The target is a DUF4359 domain-containing protein from Kordia.

Target sequence: MRLILITIISLITFSVSAQSKDEIIKELESVLKKHCISTQLKNAEIYYNTEEKIFDFGTRYNLRTTKLTYEFAGTAQEPIHMLQFVRDEKPNSSTSFFFDTKKSVYRVLDLIYLLKKLE

Starting antibody Fv, numbered sequentially along each chain: VH: EVQLVESGGGLVKPGGSLRLSCAASGFTVSKYEMHWVRQAPGKGLEWVSSIEPEHGNTYYADSVKGRFTISRDNSGNSLFLQMNSLRVEDTAVYYCARQKMLIDESGPEDVLDNWGQGTLVTVSS VL: QSVLTQTPSASGTPGQRVTISCSGSRSNIGDNNVYWFQQFPGAAPQLLIYRNDQRISGVPARFSGSKSDTSASLAISGLRSEDEAHYYCAAWDDSLDSWVFGGGTKVTVL

Co-folded model of the target and the binder:
């Protein structure tokens, strides 16, 4: 089976740039609530500082200096999809999100990169 | 550090069978979707088969369906292709390849990032 | 034979720019991402470009990919003797439910 991801994030107008950030964050939180199986991270409140590129879910990551990685971490019967935030200078200082589907990992990544593109 | 080494190729008559092996090092084969891709002499590449992580679903090109079986031995960190009812048109170099999600400024994309050097299968009467 | 049509050969002298074309259809290149592979004689293909224009880590900036409509291009600027190889385009095809590849382009450095 081939994974075809259709990512629909619409940035409508200049006057909605702050609302576009808020809409992206709301969708990220929604995906976490629905598909994240990590108890502490499932209900994370997300903040994003556009100027500093700081992604904050209770732990702060500078997206300029953070590597995001994916790994399958489950079994065929219980698939678990790991998305990991790894600091470039401190690779042992990392956070792992676990998801029930690979599609939700793709969705989260697309939304994070949309945030990173904001000015 | 990531390596894939194919073996088991050779000369076989039409209707015969061969079993190809792919030994992996530098990564755990069961954590990745793994592929077989072939290249007939002087021709382009043709996707053959894939297997999802942890002995999940298997997929086959129509040209090999029912004749080829992909499998994995996690204890030996190896991928296999059992080829039955071989035909002259199955003559090719067979490569195993690892699928990995690359994540960069453009977002996520699954790619075949590492390939073995291939093993030649010749089907000739 | 090949679902994607490639220029069969291209050549240049060191320092020149060489462009390789790859033609497909809406069901492959039109709707899906293009990959480029480099293959040296006797070796496996190696991924060079993914997602139309993204270089794999370690690939020199003189390699560039692009896509327009149902066609894709690979350009090699500042051609070097070590660039002599076969180059293949690839994409997923929605109609065939499979990966499709070009027939390859042999790049010769004169």
């Amino acid at each position: 089976m081939r994974l075809i991801l259709i990512t629909i994030i619409s940035l409508i107008t200049f006057s909605v740039s702050a609302q576009s950030k808020d809409e992206i964050i709301k969708e990220l939180e929604s995906v976490l609530k629905k598909h994240c199986i990590s108890t502490q991270l499932k209900n994370a409140e997300i903040y994003y500082n556009t100027e500093e590129k700081i992604f904050d879910f209770g732990t702060r990551y500078n997206l300029r200096t953070t590597k995001l990685t994916y790994e399958f971490a489950g079994t065929a019967q219980e698939p678990i999809h790991m998305l990991q935030f790894v600091r470039d200078e401190k690779p042992n200082s990392s956070t792992s999100f676990f998801f029930d589907t690979k599609k939700s990992v793709y969705r989260v990544l697309d939304l994070i990169y949309l945030l990173k593109k904001l000015e | 550090e990531v390596q894939l080494v194919e073996s088991g190729g050779g000369l076989v008559k039409p209707g015969g069978s061969l079993r190809l092996s792919c030994a992996a090092s530098g990564f755990t084969v069961s954590k990745y979707e793994m592929h077989w891709v072939r290249q007939a002499p002087g021709k382009g590449l043709e996707w053959v088969s894939s297997i999802e992580p942890e002995h999940g679903n298997t997929y086959y090109a129509d040209s090999v369906k029912g004749r080829f079986t992909i499998s994995r031995d996690n204890s030996g960190n190896s991928l296999f292709l059992q080829m039955n009812s071989l035909r002259v048109e199955d003559t090719a170099v067979y490569y195993c390849a690892r699928q990995k999600m690359l994540i960069d400024e453009s977002g996520p994309e699954d790619v075949l990032d590492n390939w073995g050097q291939g093993t030649l299968v010749t089907v000739s009467s | 034979q090949s679902v994607l049509t490639q220029t069969p050969s291209a050549s240049g002298t060191p320092g020149q720019r060489v462009t390789i074309s790859c033609s497909g259809s809406r069901s492959n290149i039109g709707d899906n991402n293009v990959y480029w592979f480099q293959q040296f004689p006797g070796a496996a293909p190696q991924l060079l470009i993914y997602r139309n224009d993204q270089r794999i880590s370690g690939v020199p900036a003189r390699f560039s990919g692009s896509k327009s409509d149902t066609s894709a291009s690979l350009a090699i600027s500042g051609l070097r003797s070590e660039d002599e190889a076969h180059y293949y385009c690839a994409a997923w095809d929605d109609s065939l439910d499979s990966w499709v590849f070009g027939g390859g382009t042999k790049v010769t450095v004169l």

All structures and binding changes here come from a prediction model, not from measurements.

Problem: Heavy-chain M101, in CDR-H3, rests against target Y70, K102 and Y106. With the starting design as the reference, what does M101I do?

Solution: Predicted affinity decreases sharply. The variant has no reliable placement on the target. Isoleucine branches near the backbone and may not fit where flexible methionine does.

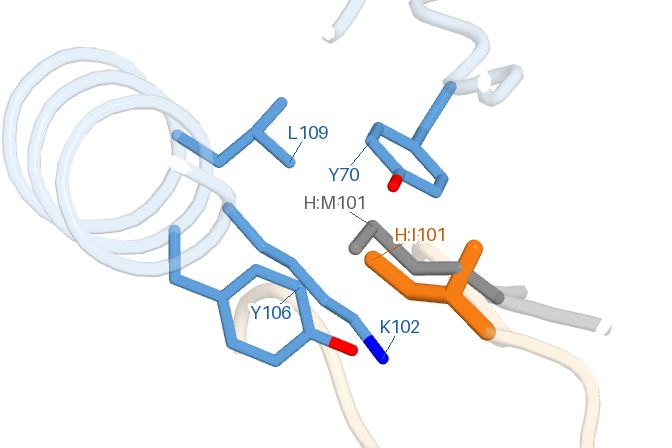
Heavy-chain M101I, with the old side chain gray, the new one orange, and target Y70, K102, Y106 and L109 blue. Each close-up shows one of several predicted models, with close polar atoms joined by dashes; some don't hold up in repeat predictions, and the text doesn't count them.

Problem: Two of the target residues touching heavy-chain M101 are tyrosines. How does the aromatic mutation M101Y fare?

Solution: It ranks far lower, again without a dependable pose. Both results suggest that this site needs a slender, flexible side chain.

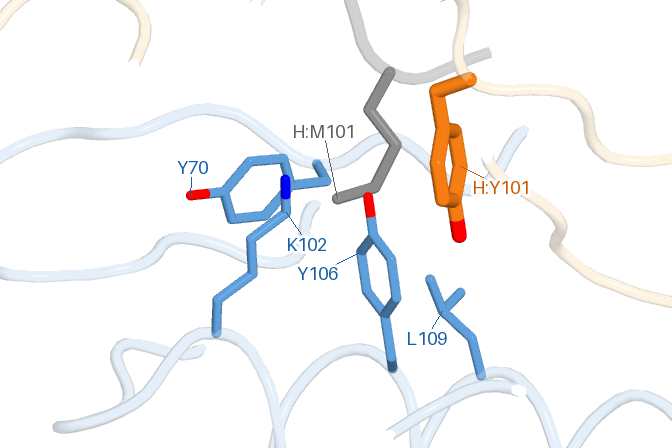
Heavy-chain M101Y with target Y70, K102, Y106 and L109.

Problem: Heavy-chain L102, in CDR-H3, makes no consistent target contact. What follows from L102P?

Solution: The variant falls far behind in the prediction, and its pose is uncertain. Proline restricts the backbone and may distort the loop between two contacting residues.

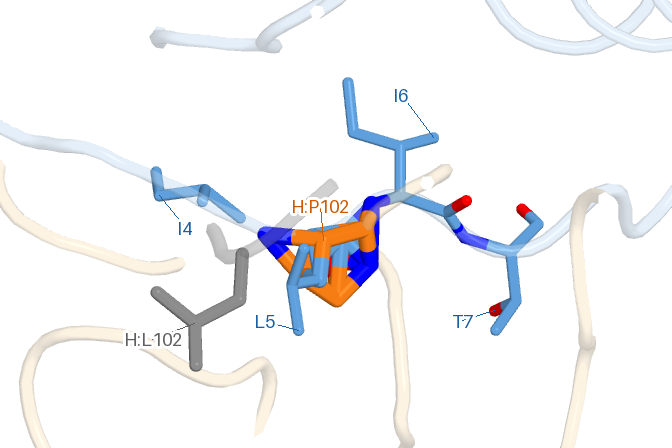
Heavy-chain L102P with target I4, L5, I6 and T7.

Problem: Heavy-chain I103, in CDR-H3, nestles between target strand residues L68 and T69 and helix residues L109 and Y113. What does I103V do?

Solution: It underperforms in silico. Valine keeps the helix contacts but loses both strand contacts, probably because it is too short to span the gap.

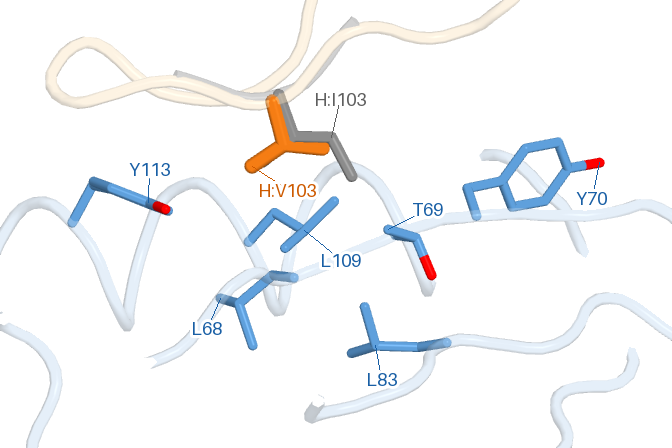
Heavy-chain I103V with target residues including L68, T69, L109 and Y113.

Problem: What if heavy-chain I103Y puts a larger side chain among those same four target residues?

Solution: It is predicted to impair binding severely. No trustworthy pose emerges. With valine apparently too small and tyrosine presumably too bulky, the site seems selective for size.

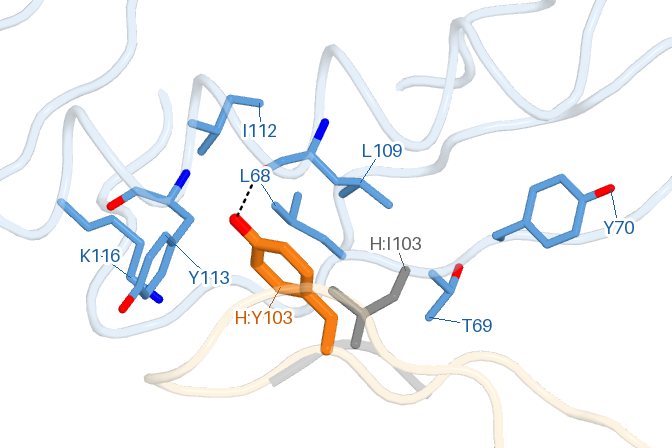
Heavy-chain I103Y with target residues including L68, T69, L109 and Y113.

Problem: Light-chain W92, in CDR-L3, lies against target R2. How does W92R compare with the reference?

Solution: It ranks about the same and is not kept. The arginine finds no stable partner and the pose shifts: heavy-chain E54 trades target T75 and A76 for P79, while heavy-chain H55 engages target A76 and P79. The tryptophan contact may be dispensable, or these gains may offset its loss.

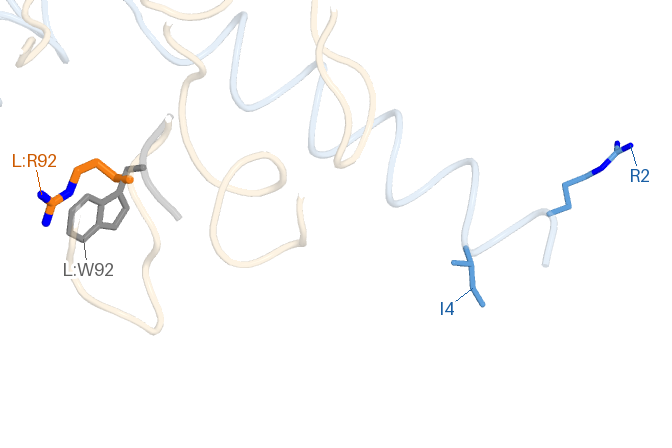
Light-chain W92R with target R2 and I4.

Problem: Heavy-chain E109, in CDR-H3, only grazes target Y106. What does shortening it with E109D do?

Solution: Predicted affinity is essentially unchanged, so the reference stays. Aspartate also grazes target Y106, while heavy-chain E54 loses contact with target A76. The length of this peripheral acid seems unimportant.

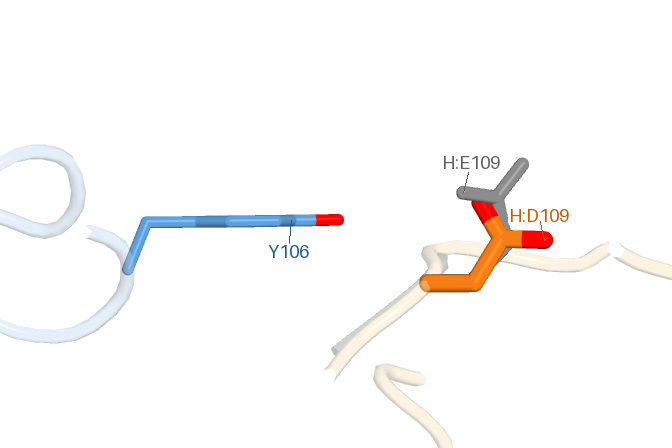
Heavy-chain E109D with target Y106.

Problem: Heavy-chain Q99, in CDR-H3, brushes target R2 and K102. How does Q99Y fare?

Solution: It comes out behind in the prediction. Tyrosine contacts target I4 and K102 and hydrogen-bonds to the latter, but the pose shifts and heavy-chain K31 loses its packing and salt bridge with target E71. The losses plausibly outweigh the gains.

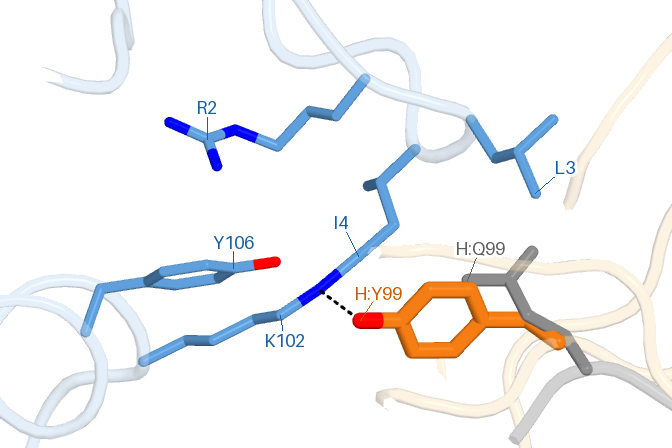
Heavy-chain Q99Y with target residues including R2, I4 and K102.

Problem: Heavy-chain D104, in CDR-H3, makes only glancing contact with target Y113. What does the hydrophobic mutation D104V do?

Solution: Predicted affinity decreases. Valine makes no lasting target contact. So small a contact change explains little, though aspartate may better support the loop's shape.

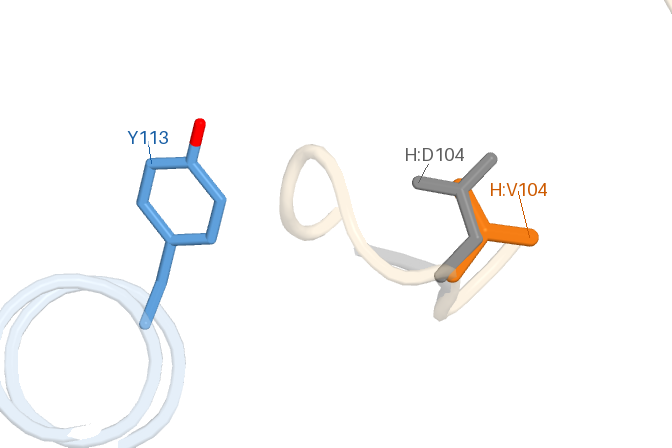
Heavy-chain D104V with target Y113.

Problem: Heavy-chain E33, in CDR-H1, scarcely reaches target R2. What happens with E33D?

Solution: The variant outperforms the reference in silico and replaces it. The aspartate forms a salt bridge with target K102, and the pose shifts. Heavy-chain H55 gains hydrogen bonds to the backbone of target A76, heavy-chain E54 trades target F72 and T75 for P79, and heavy-chain K31 loses its packing against target E71. The shorter acid may let the antibody settle more favorably.

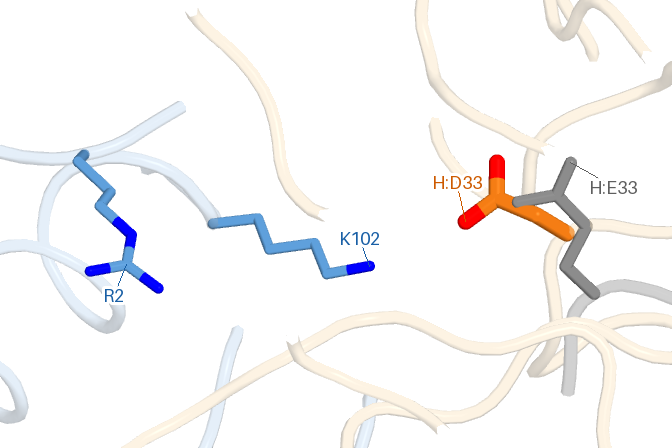
Heavy-chain E33D with target R2 and K102.

Problem: Heavy-chain G107, in CDR-H3, skims target Y113. What does adding a ring with G107Y do?

Solution: The prediction is about level, and the mutation is not kept. The pose shifts, and both the tyrosine and heavy-chain S106 lie against target Y113. Extra contact evidently need not raise predicted affinity.

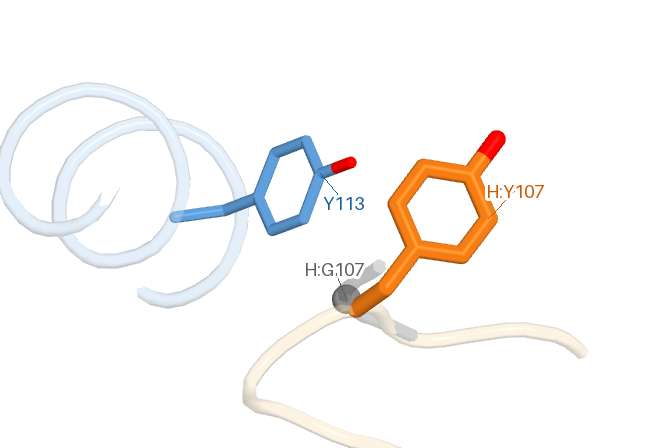
Heavy-chain G107Y with target Y113.

Problem: Light-chain R51, in CDR-L2, has no regular partner on the target. What does removing its side chain with R51G do?

Solution: The variant ranks about the same, leaving the reference in place. Glycine has no regular partner either, so the position probably contributes little.

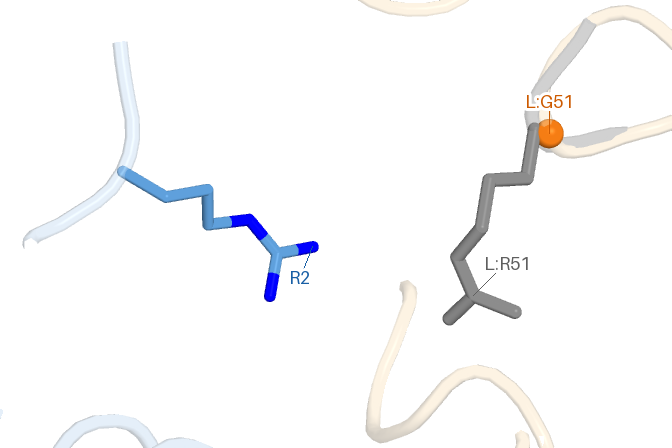
Light-chain R51G with target R2.

Problem: Heavy-chain D33 forms a salt bridge with target K102 in the reference. How does D33P fare?

Solution: It is predicted to impair binding. The bridge disappears, heavy-chain H55 loses its hydrogen bonds to target A76, and heavy-chain K31 and E54 largely resume their starting contacts. This suggests that aspartate supports the newer pose where glutamate and proline do not.

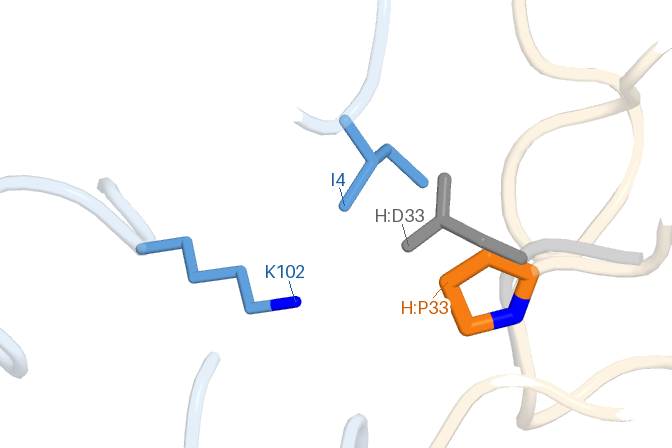
Heavy-chain D33P, with the old binder laid onto the new pose, beside target I4 and K102.

Problem: Heavy-chain G56, in CDR-H2, lightly touches A76 in a target loop. What does G56D do?

Solution: It comes out ahead in the prediction and joins E33D in the reference. The new aspartate still only brushes target A76, and heavy-chain D33 loses its salt bridge with target K102. The contacts do not explain the gain.

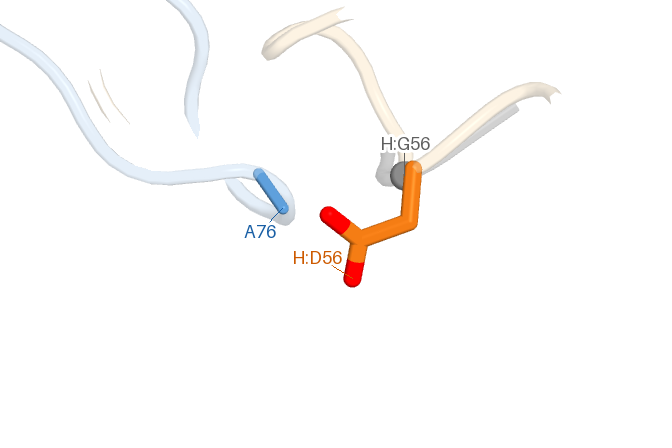
Heavy-chain G56D with target A76.

Problem: Heavy-chain E54, in CDR-H2, now sits against target P79 and H81 and hydrogen-bonds to the histidine. What follows from E54D?

Solution: Predicted affinity increases, making this variant the reference. Aspartate keeps the contact with target P79 and the hydrogen bond to H81, but no longer packs against the histidine. A shorter, less flexible side chain may hold that bond at lower cost.

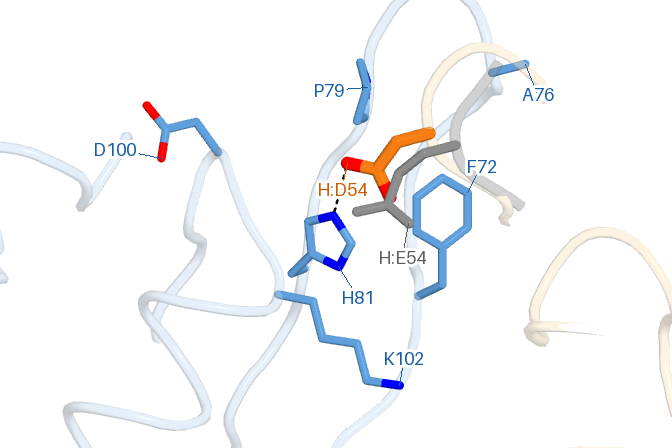
Heavy-chain E54D with target residues including F72, P79 and H81.

Problem: Heavy-chain E105, in CDR-H3, forms a salt bridge with target K116. What does the same shortening, E105D, do here?

Solution: The two designs are roughly tied in silico, and the reference stays. Aspartate loses the bridge and only grazes target Y113 and K116. The ion pair may be worth little, as is common where water competes.

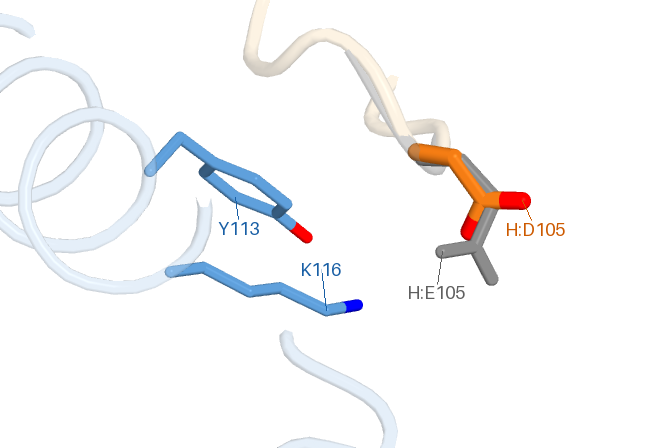
Heavy-chain E105D with target Y113 and K116.

Problem: The backbone of heavy-chain D104 now hydrogen-bonds to target Y113. How does D104L compare?

Solution: It ranks lower. The hydrogen bond fades to a slight touch, although heavy-chain I103 gains contact with target Y70. As with valine, a hydrophobic replacement may unsettle a loop shape that aspartate favors.

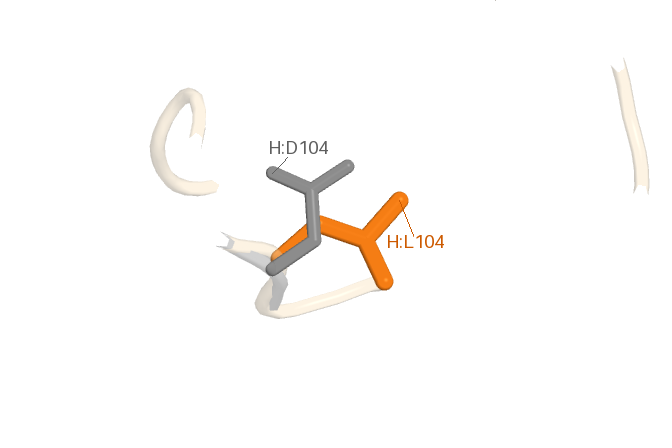
Heavy-chain D104L, with no target residue close enough to be drawn.

The best design overall carries heavy-chain E33D, E54D and G56D. It ranks far higher than the start, and its interface is predicted with confidence.

Final sequence: VH: EVQLVESGGGLVKPGGSLRLSCAASGFTVSKYDMHWVRQAPGKGLEWVSSIEPDHDNTYYADSVKGRFTISRDNSGNSLFLQMNSLRVEDTAVYYCARQKMLIDESGPEDVLDNWGQGTLVTVSS VL: QSVLTQTPSASGTPGQRVTISCSGSRSNIGDNNVYWFQQFPGAAPQLLIYRNDQRISGVPARFSGSKSDTSASLAISGLRSEDEAHYYCAAWDDSLDSWVFGGGTKVTVL

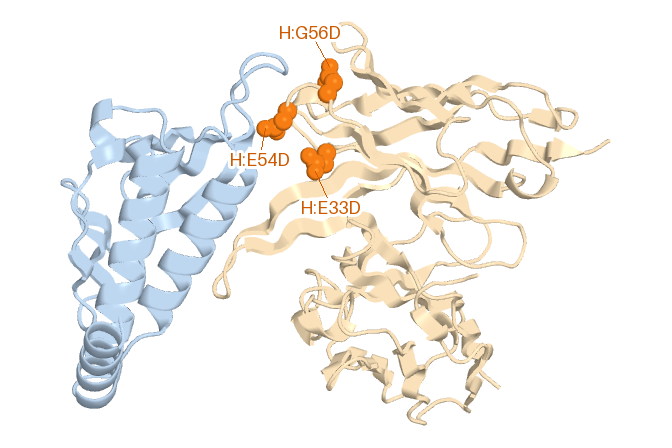
The final complex, with the target pale blue, the binder pale orange and the side chains that differ from the start as orange spheres.

Against this target, the predictions favor an interface carried by the heavy chain. Its core is CDR-H3, with flexible M101 against target Y70, K102 and Y106, and medium-sized, hydrophobic I103 spanning target L68, T69, L109 and Y113. Heavy-chain D104, whose backbone bonds to target Y113, is preferred over valine or leucine. Other contacts are present but untested by mutation: heavy-chain P108 meets target Y106 and L109, heavy-chain P53 meets target F72, and heavy-chain D110 and K31 form salt bridges with target K102 and E71, respectively.

Around that core, the predictions favor aspartate at heavy-chain positions 33, 54 and 56. D54 hydrogen-bonds to target H81 while its neighbor H55 holds the backbone of target A76, but the final contacts reveal no clear role for D33 or D56. The changes to avoid in the heavy chain are branching or a ring at 101, a smaller or much larger side chain at 103, proline at 33 or 102, tyrosine at 99 and hydrophobic residues at 104.